Q: One helix of my target, an SCP domain-containing protein from Chitinophaga, presents a glycine to the binder, a spot with no side chain at all. How does my 78-residue minibinder sit there?

The target sequence is: MNNPVNQLLLLDLINNVRAKGCDCGDTIMGPAPAIRWNKSLERAAYLHSTDMDTRNYFAHTDKDGKNAGYRISSMGYPWQAWGENIALGILTERTVVDGWSKSPVHCRVLMNPKFTEMGVAKVGNFWTQELASPKSVVH

The starting design is: MIVFYKLTPEELKEIAKELKEGKFVEVQLDEHDDEAWERLVNALWDVLSPEDAEELKNWGYRDTAIFIKNNYNLVLLV

Predicted complex (target, then binder):
Amino acid sequence: MNNPVNQLLLLDLINNVRAKGCDCGDTIMGPAPAIRWNKSLERAAYLHSTDMDTRNYFAHTDKDGKNAGYRISSMGYPWQAWGENIALGILTERTVVDGWSKSPVHCRVLMNPKFTEMGVAKVGNFWTQELASPKSVVH
Amino acid sequence: MIVFYKLTPEELKEIAKELKEGKFVEVQLDEHDDEAWERLVNALWDVLSPEDAEELKNWGYRDTAIFIKNNYNLVLLV
Repeated sequence: MNNPVNQLLLLDLINNVRAKGCDCGDTIMGPAPAIRWNKSLERAAYLHSTDMDTRNYFAHTDKDGKNAGYRISSMGYPWQAWGENIALGILTERTVVDGWSKSPVHCRVLMNPKFTEMGVAKVGNFWTQELASPKSVVH
Repeated sequence: MIVFYKLTPEELKEIAKELKEGKFVEVQLDEHDDEAWERLVNALWDVLSPEDAEELKNWGYRDTAIFIKNNYNLVLLV
């Protein structure tokens, strides 16, 4: 996997937004707990960005009908909840996080307190963020 | 930077104007809202060079939007 993103910078940017809370347009989202990086979520993000770049499409659902939940499971992550943000264009870590935070739908995904882990990948101009929480080991 | 997501006629004119000026423009789209993709592409037709317009005239709206991001500073958020 050749993922060029700055992991530490993305964690810092995302956790800054989560710590402060965010006005997501029609919904004000209060502060959310800090999120951790997860390698399986990063691999799922990389898989999706690679597929979009290779097969020339831009959507959450791939051409075989598979969504982010399927991709996250395929990387061995036993999710209880998941979310996905994607972007296409000439972006940096700072501008992609800024764009998602200012887009109402994406802002609500970023600020969802159910998510405890994330991974981000970039292939070409395709950015994918996978966010999730794992199944409880108790039940 | 402002992210456009309502895509009113007024916003679509602003998007086209800013792209013609060489500025980066960010647009939120729902992958299931085919009408929004169509409205966006139709509003950007005059932003295209004659060469690009000729190549794209028979393409679908989503493929056209993907092409536009490569050449015109358009950013798509889905």

A: All the structures and binding outcomes here are computed, not measured. That glycine is the target's Gly99, and binder Val3 and Leu77 both lie against it. Nearby, the binder's last strand pairs with a target strand through backbone hydrogen bonds, from binder Leu76 and Val78 to target Leu88 and Ile86. The starting sequence is the first working design, and each mutant is built on and compared with the working design of the moment.

Q: How does changing binder Leu77 to Ala affect affinity for the target?

A: Predicted affinity falls short of the working design's, so Leu77 stays. The leucine rests on target Ala87 and Gly99, whereas the mutant cannot be placed reliably on the target. Alanine is probably too short to reach a surface made of such small residues.

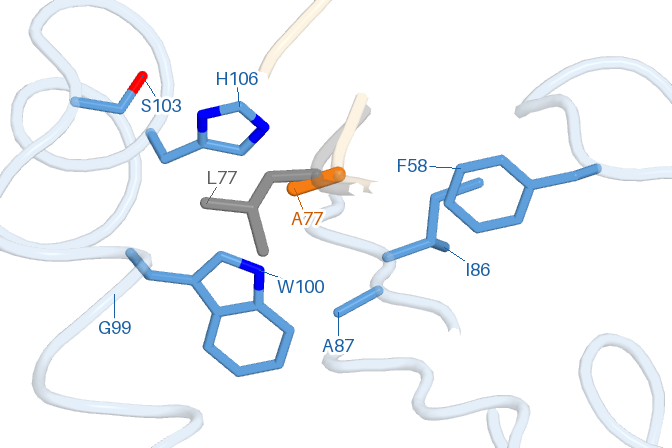
Leu77 to Ala near target Ala87, Gly99 and Trp100, with the old side chain gray, the new one orange and target residues blue. In every panel, a dashed line is a polar contact in that particular model; a bond that most other predictions lack is treated as absent in the text.

Q: If Gln28 goes to Met, does binding suffer?

A: Yes, it is predicted to suffer, and the change is dropped. From the binder's first strand, Gln28 touches target Ser103 and Val105, hydrogen bonding to the serine and to the valine's backbone. Methionine has no amide to make those bonds, which may be why its mutant has no dependable bound position.

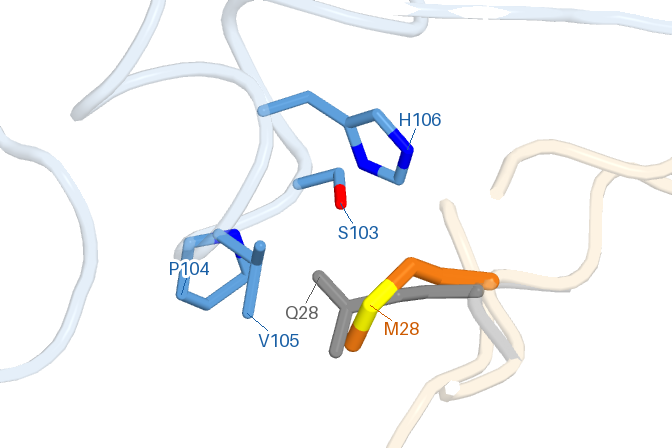
Gln28 to Met beside target Ser103, Pro104, Val105 and His106.

Q: I need a binder at least as good as the working design. Does Ile2 to Arg clear that bar?

A: Yes, it is predicted to surpass it, and Arg2 joins the working design. Neither residue at this loop position keeps steady contact with the target. Binder Met1 gains a backbone hydrogen bond to target Asp98, and binder Gln28 loses its packing against target Ser103, but these shifts do not clearly explain the gain.

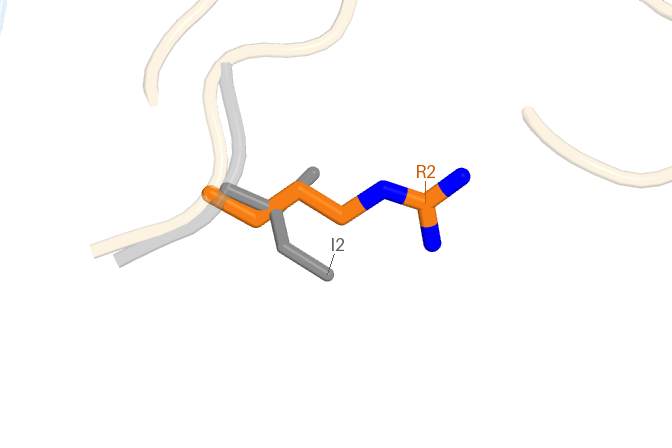
Ile2 to Arg, with no target residue close enough to draw.

Q: Does Met1 to Phe leave binding intact?

A: No, it impairs modelled binding, so Met1 remains. The phenylalanine leans on target Thr95, and the backbone hydrogen bond to target Asp98 gives way to one with Lys102. A rigid ring may seat the start of the chain less comfortably on this helix than flexible methionine does.

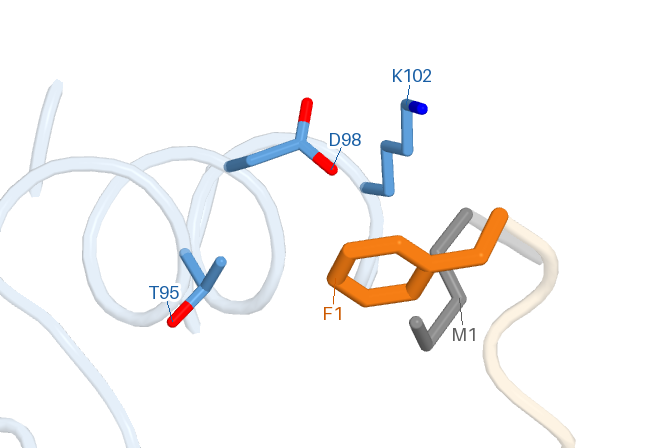
Met1 to Phe near target Thr95, Asp98 and Lys102.

Q: Is Val3 to Asp, together with Val78 to Met, harmful or helpful?

A: Very harmful, by the prediction, and neither is kept. Val3 sits in a loop against target Gly99, Lys102 and Ser103. Val78 ends the chain against target Phe58 and Ile86, its backbone also hydrogen bonding to target His60 and His106. The mutant has no trustworthy placement, and the new charge, the longer side chain or both could be responsible.

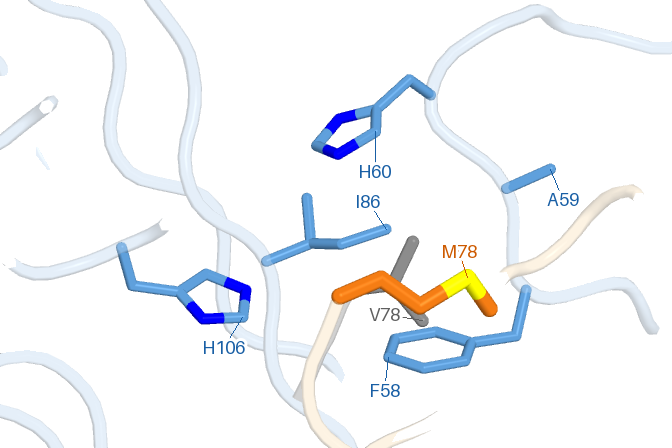
Val78 to Met among target Phe58, His60, Ile86 and His106.

Q: How does Leu76 to Gln compare with the working design?

A: Its computed binding is far poorer, so Leu76 stays. Besides pairing strands through its backbone, the leucine nestles against target Phe58 and Leu88. With glutamine, no convincing complex emerges, plausibly because a polar amide is a poor partner for those greasy side chains.

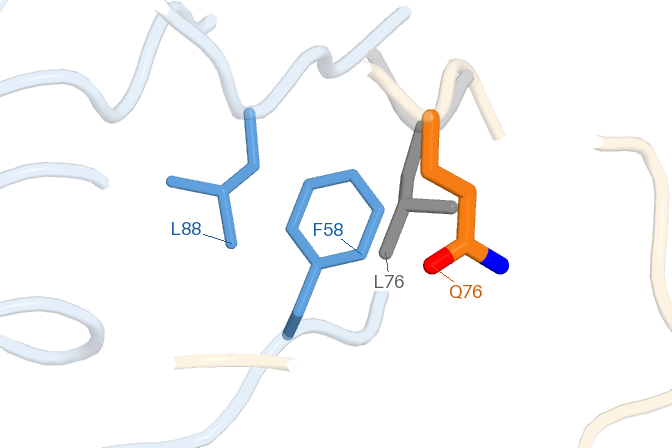
Leu76 to Gln beside target Phe58 and Leu88.

Q: Does binding suffer if Val3 goes to Lys?

A: Yes, it is expected to suffer badly, and Val3 is retained. The valine's fit against target Gly99, Lys102 and Ser103 gives way to an uncertain placement. A long, positive side chain probably crowds this close approach, and the target's Lys102 may repel it.

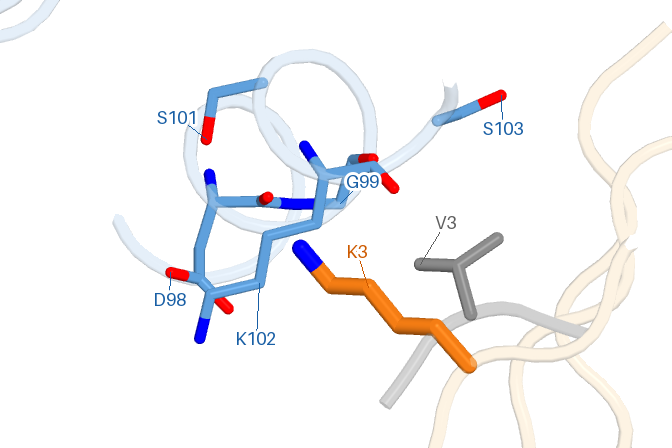
Val3 to Lys, laid onto the earlier design's pose, near target Asp98, Gly99, Lys102 and Ser103.

Q: Is a mutant with Val3 to Leu and Val78 to Leu at least as good as the working design?

A: No, it is predicted to fall far short, and both valines stay. Their contacts around target Gly99 and Phe58 can no longer be modelled with confidence. Leucine is still hydrophobic, but it is longer and branches farther from the backbone, so shape is the likely problem. The pair does not reveal which position is at fault.

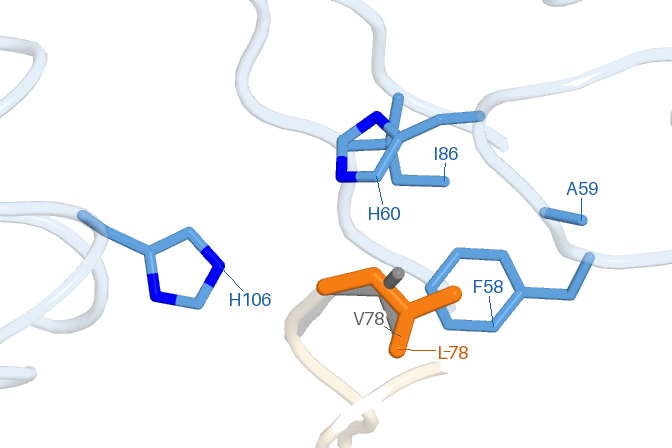
Val78 to Leu among target Phe58, His60, Ile86 and His106.

Q: Does Val78 to Trp leave binding intact?

A: No, predicted binding is severely impaired, and the change is discarded. Valine tucks against target Phe58 and Ile86, while the tryptophan mutant finds no clear seat. The large double ring probably cannot fit while the backbone keeps its hydrogen bonds to target His60, Ile86 and His106.

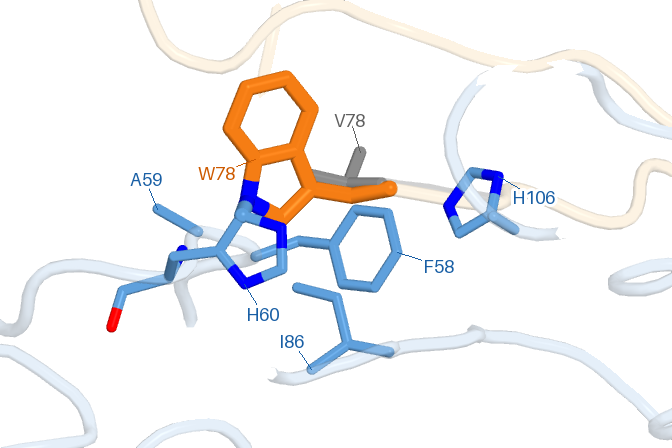
Val78 to Trp with target Phe58, Ala59, His60, Ile86 and His106.

Q: Is Glu26 to Phe harmful or helpful?

A: Very helpful, according to the prediction, and Phe26 enters the working design. From the binder's first strand, glutamate only grazes target Leu91, Thr95 and Gly99, whereas phenylalanine settles onto Leu91 and Gly99. This largely nonpolar patch probably prefers a hydrophobic neighbor to a charged one. Binder Met1 also trades its backbone hydrogen bond to target Asp98 for packing against target Thr95, Asp98 and Gly99.

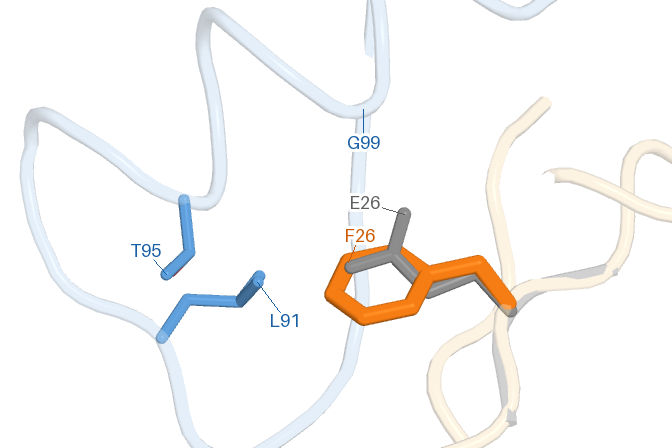
Glu26 to Phe facing target Leu91, Thr95 and Gly99.

Q: How does Ile66 to Leu compare in affinity?

A: It closely matches the working design in predicted affinity, so Ile66 stays. From a binder helix, isoleucine touches target Tyr57, Phe58 and Leu88. Leucine meets target Asn56 instead, and binder Leu76 loses its packing with target Leu88. The exact packing here seems to have some latitude.

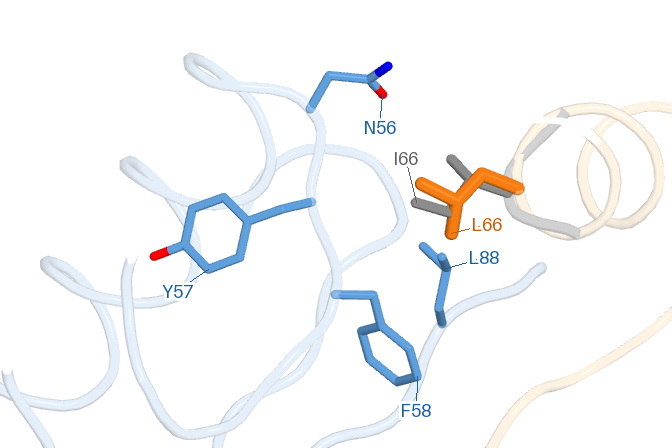
Ile66 to Leu near target Asn56, Tyr57, Phe58 and Leu88.

Q: If Phe24 goes to Gln and Lys69 to Ala, does binding suffer?

A: No, computed binding actually improves, and both changes carry forward. In a binder loop, Phe24 lies against target Ile90, while Gln24 hydrogen bonds to that residue's backbone. On the binder helix, Ala69 keeps the lysine's contact with target Leu88, and neighboring Asn70 gains a hydrogen bond to target Asn125. Either new bond could help, so neither change can take the credit alone.

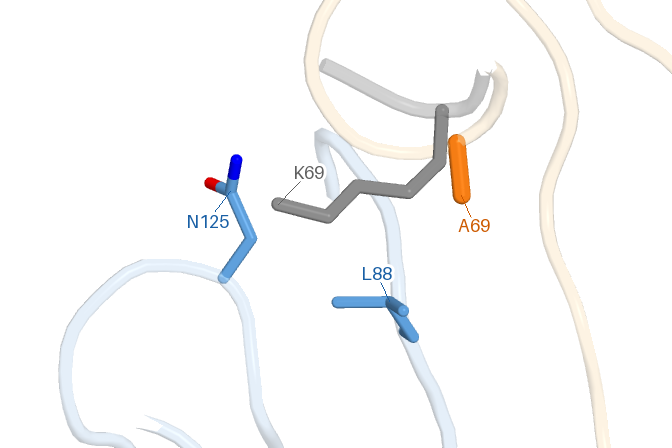
Lys69 to Ala beside target Leu88 and Asn125.

Q: Does Val78 to Ile meet the bar set by this working design?

A: Yes, it is predicted to match it, though without a gain Val78 stays. Isoleucine keeps the valine's packing and backbone bonds and also presses on target His60, while binder Glu31 loses its hydrogen bonds to target Thr61. Like valine, isoleucine branches right next to the backbone, which may explain the fit.

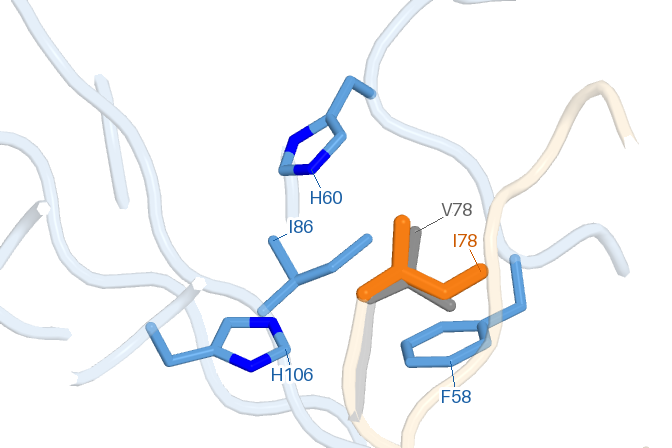
Val78 to Ile among target Phe58, His60, Ile86 and His106.

Q: Do Phe26 to Leu and Asp63 to Gln together leave binding intact?

A: Yes, modelled binding is essentially untouched, and the working design stands. Leu26 gives up the ring's contact with target Leu91 and only brushes Gly99. Binder position 63, in the helix, hardly reaches target Asn56 with either residue. Binder Met1 leaves target Gly99 for Thr95 and gains a backbone hydrogen bond to target Lys102. Being nonpolar may matter more at position 26 than being aromatic, though the paired change leaves that uncertain.

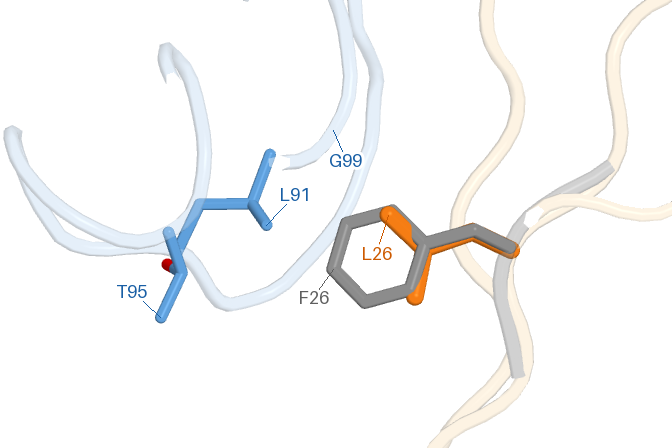
Phe26 to Leu facing target Leu91, Thr95 and Gly99.

Q: Is Tyr5 to Ile harmful or helpful?

A: Neither, as predicted here, so Tyr5 remains. Both side chains reach from a binder loop onto target Pro104, suggesting that either nonpolar surface serves. Binder Val3 loses contact with target Gly99, and binder Gln28 its hydrogen bond to the backbone of target Val105, at no evident cost.

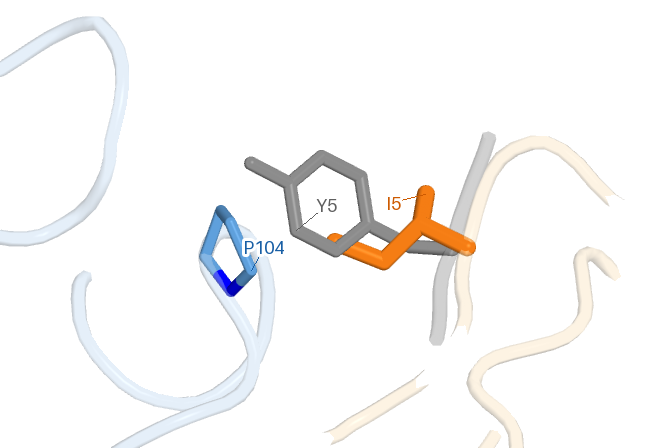
Tyr5 to Ile beside target Pro104.

Q: How does Asp63 to Ser compare with the working design?

A: Expected affinity is about the same, and Asp63 stays. Both residues merely skim target Asn56, so size and charge probably matter little at this edge of the interface.

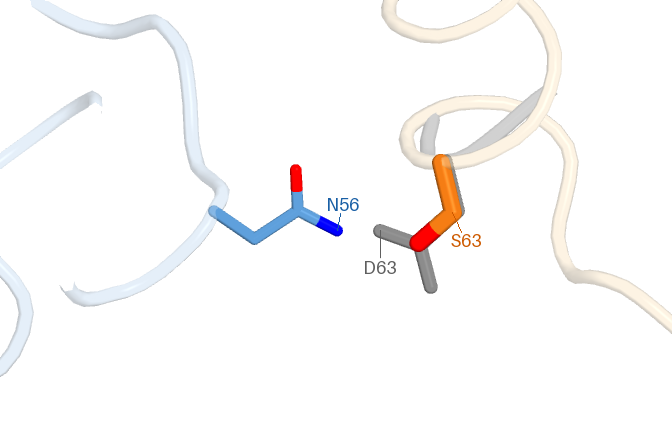
Asp63 to Ser near target Asn56.

Q: If Ala69 goes to Trp, does binding suffer?

A: Yes, predicted binding weakens, so Ala69 is kept. Tryptophan still touches target Leu88 and adds Gly89 and Asn125, and binder Met1 picks up target Thr95. However, binder Asn70 loses its hydrogen bond to target Asn125. The bulky ring may displace a polar contact worth more than the added packing.

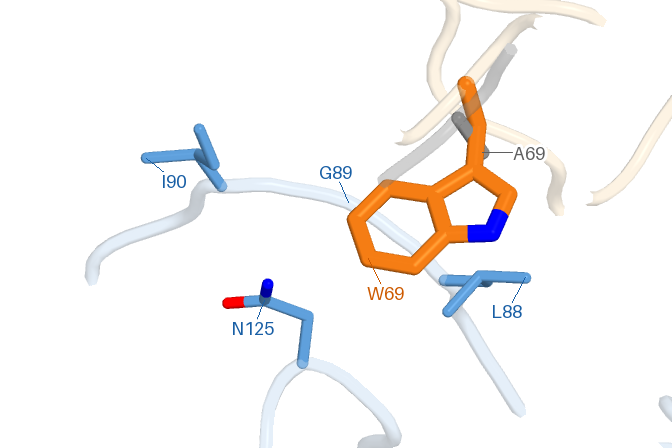
Ala69 to Trp near target Leu88, Gly89, Ile90 and Asn125.

Q: Is Val3 to Ile at least as good as the working design?

A: Yes, the two are about level in computed binding, and Val3 stays. Isoleucine covers the same target residues, Gly99, Lys102 and Ser103, probably because it shares valine's nonpolar character and branching.

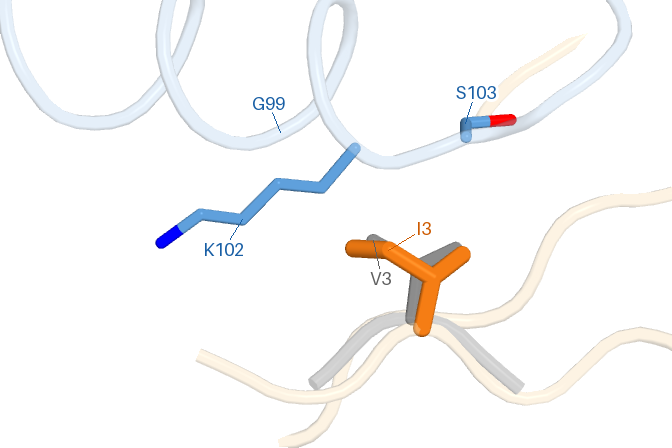
Val3 to Ile against target Gly99, Lys102 and Ser103.

Q: Which design is best overall?

A: The one carrying Ile2 to Arg, Phe24 to Gln, Glu26 to Phe and Lys69 to Ala. It is predicted to bind far better than the start, and its interface is modelled with confidence.

Its sequence is: MRVFYKLTPEELKEIAKELKEGKQVFVQLDEHDDEAWERLVNALWDVLSPEDAEELKNWGYRDTAIFIANNYNLVLLV

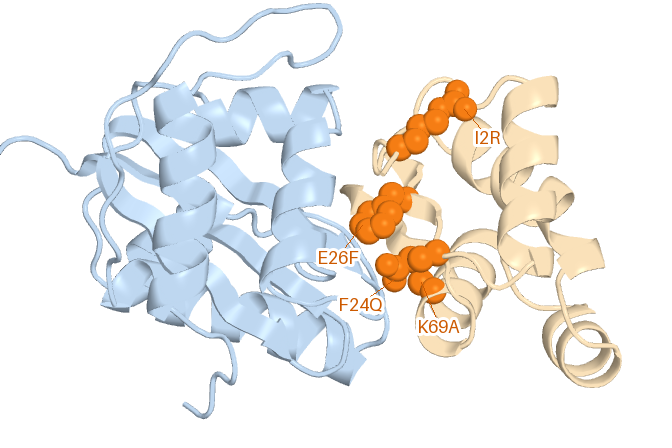
The whole final complex, with the target pale blue, the binder pale orange and the side chains that differ from the start as orange spheres.

Q: What does this target want from a binder?

A: The predictions favor a hydrophobic strand paired with the target's Ile86 to Leu88 stretch. On the binder, that means Leu76 against target Phe58 and Leu88, Leu77 over target Ala87 and Gly99, and valine or isoleucine at position 78. Around the target's Gly99, they favor valine or isoleucine at binder position 3 and a nonpolar residue at 26, where phenylalanine brings the largest predicted gain.

Polar contacts frame that core. Binder Gln28 is favored beside target Ser103 and Val105, and binder Gln24 and Ala69 are favored as a pair, with new hydrogen bonds forming to target Ile90 and Asn125. Binder Arg2 helps for no clear structural reason, while positions 5, 63 and 66 tolerate the substitutions tried.

The predictions argue against lysine at binder position 3, glutamate at 26, methionine at 28, a polar side chain at 76, a very short one at 77, and bulky rings at 1, 69 or 78.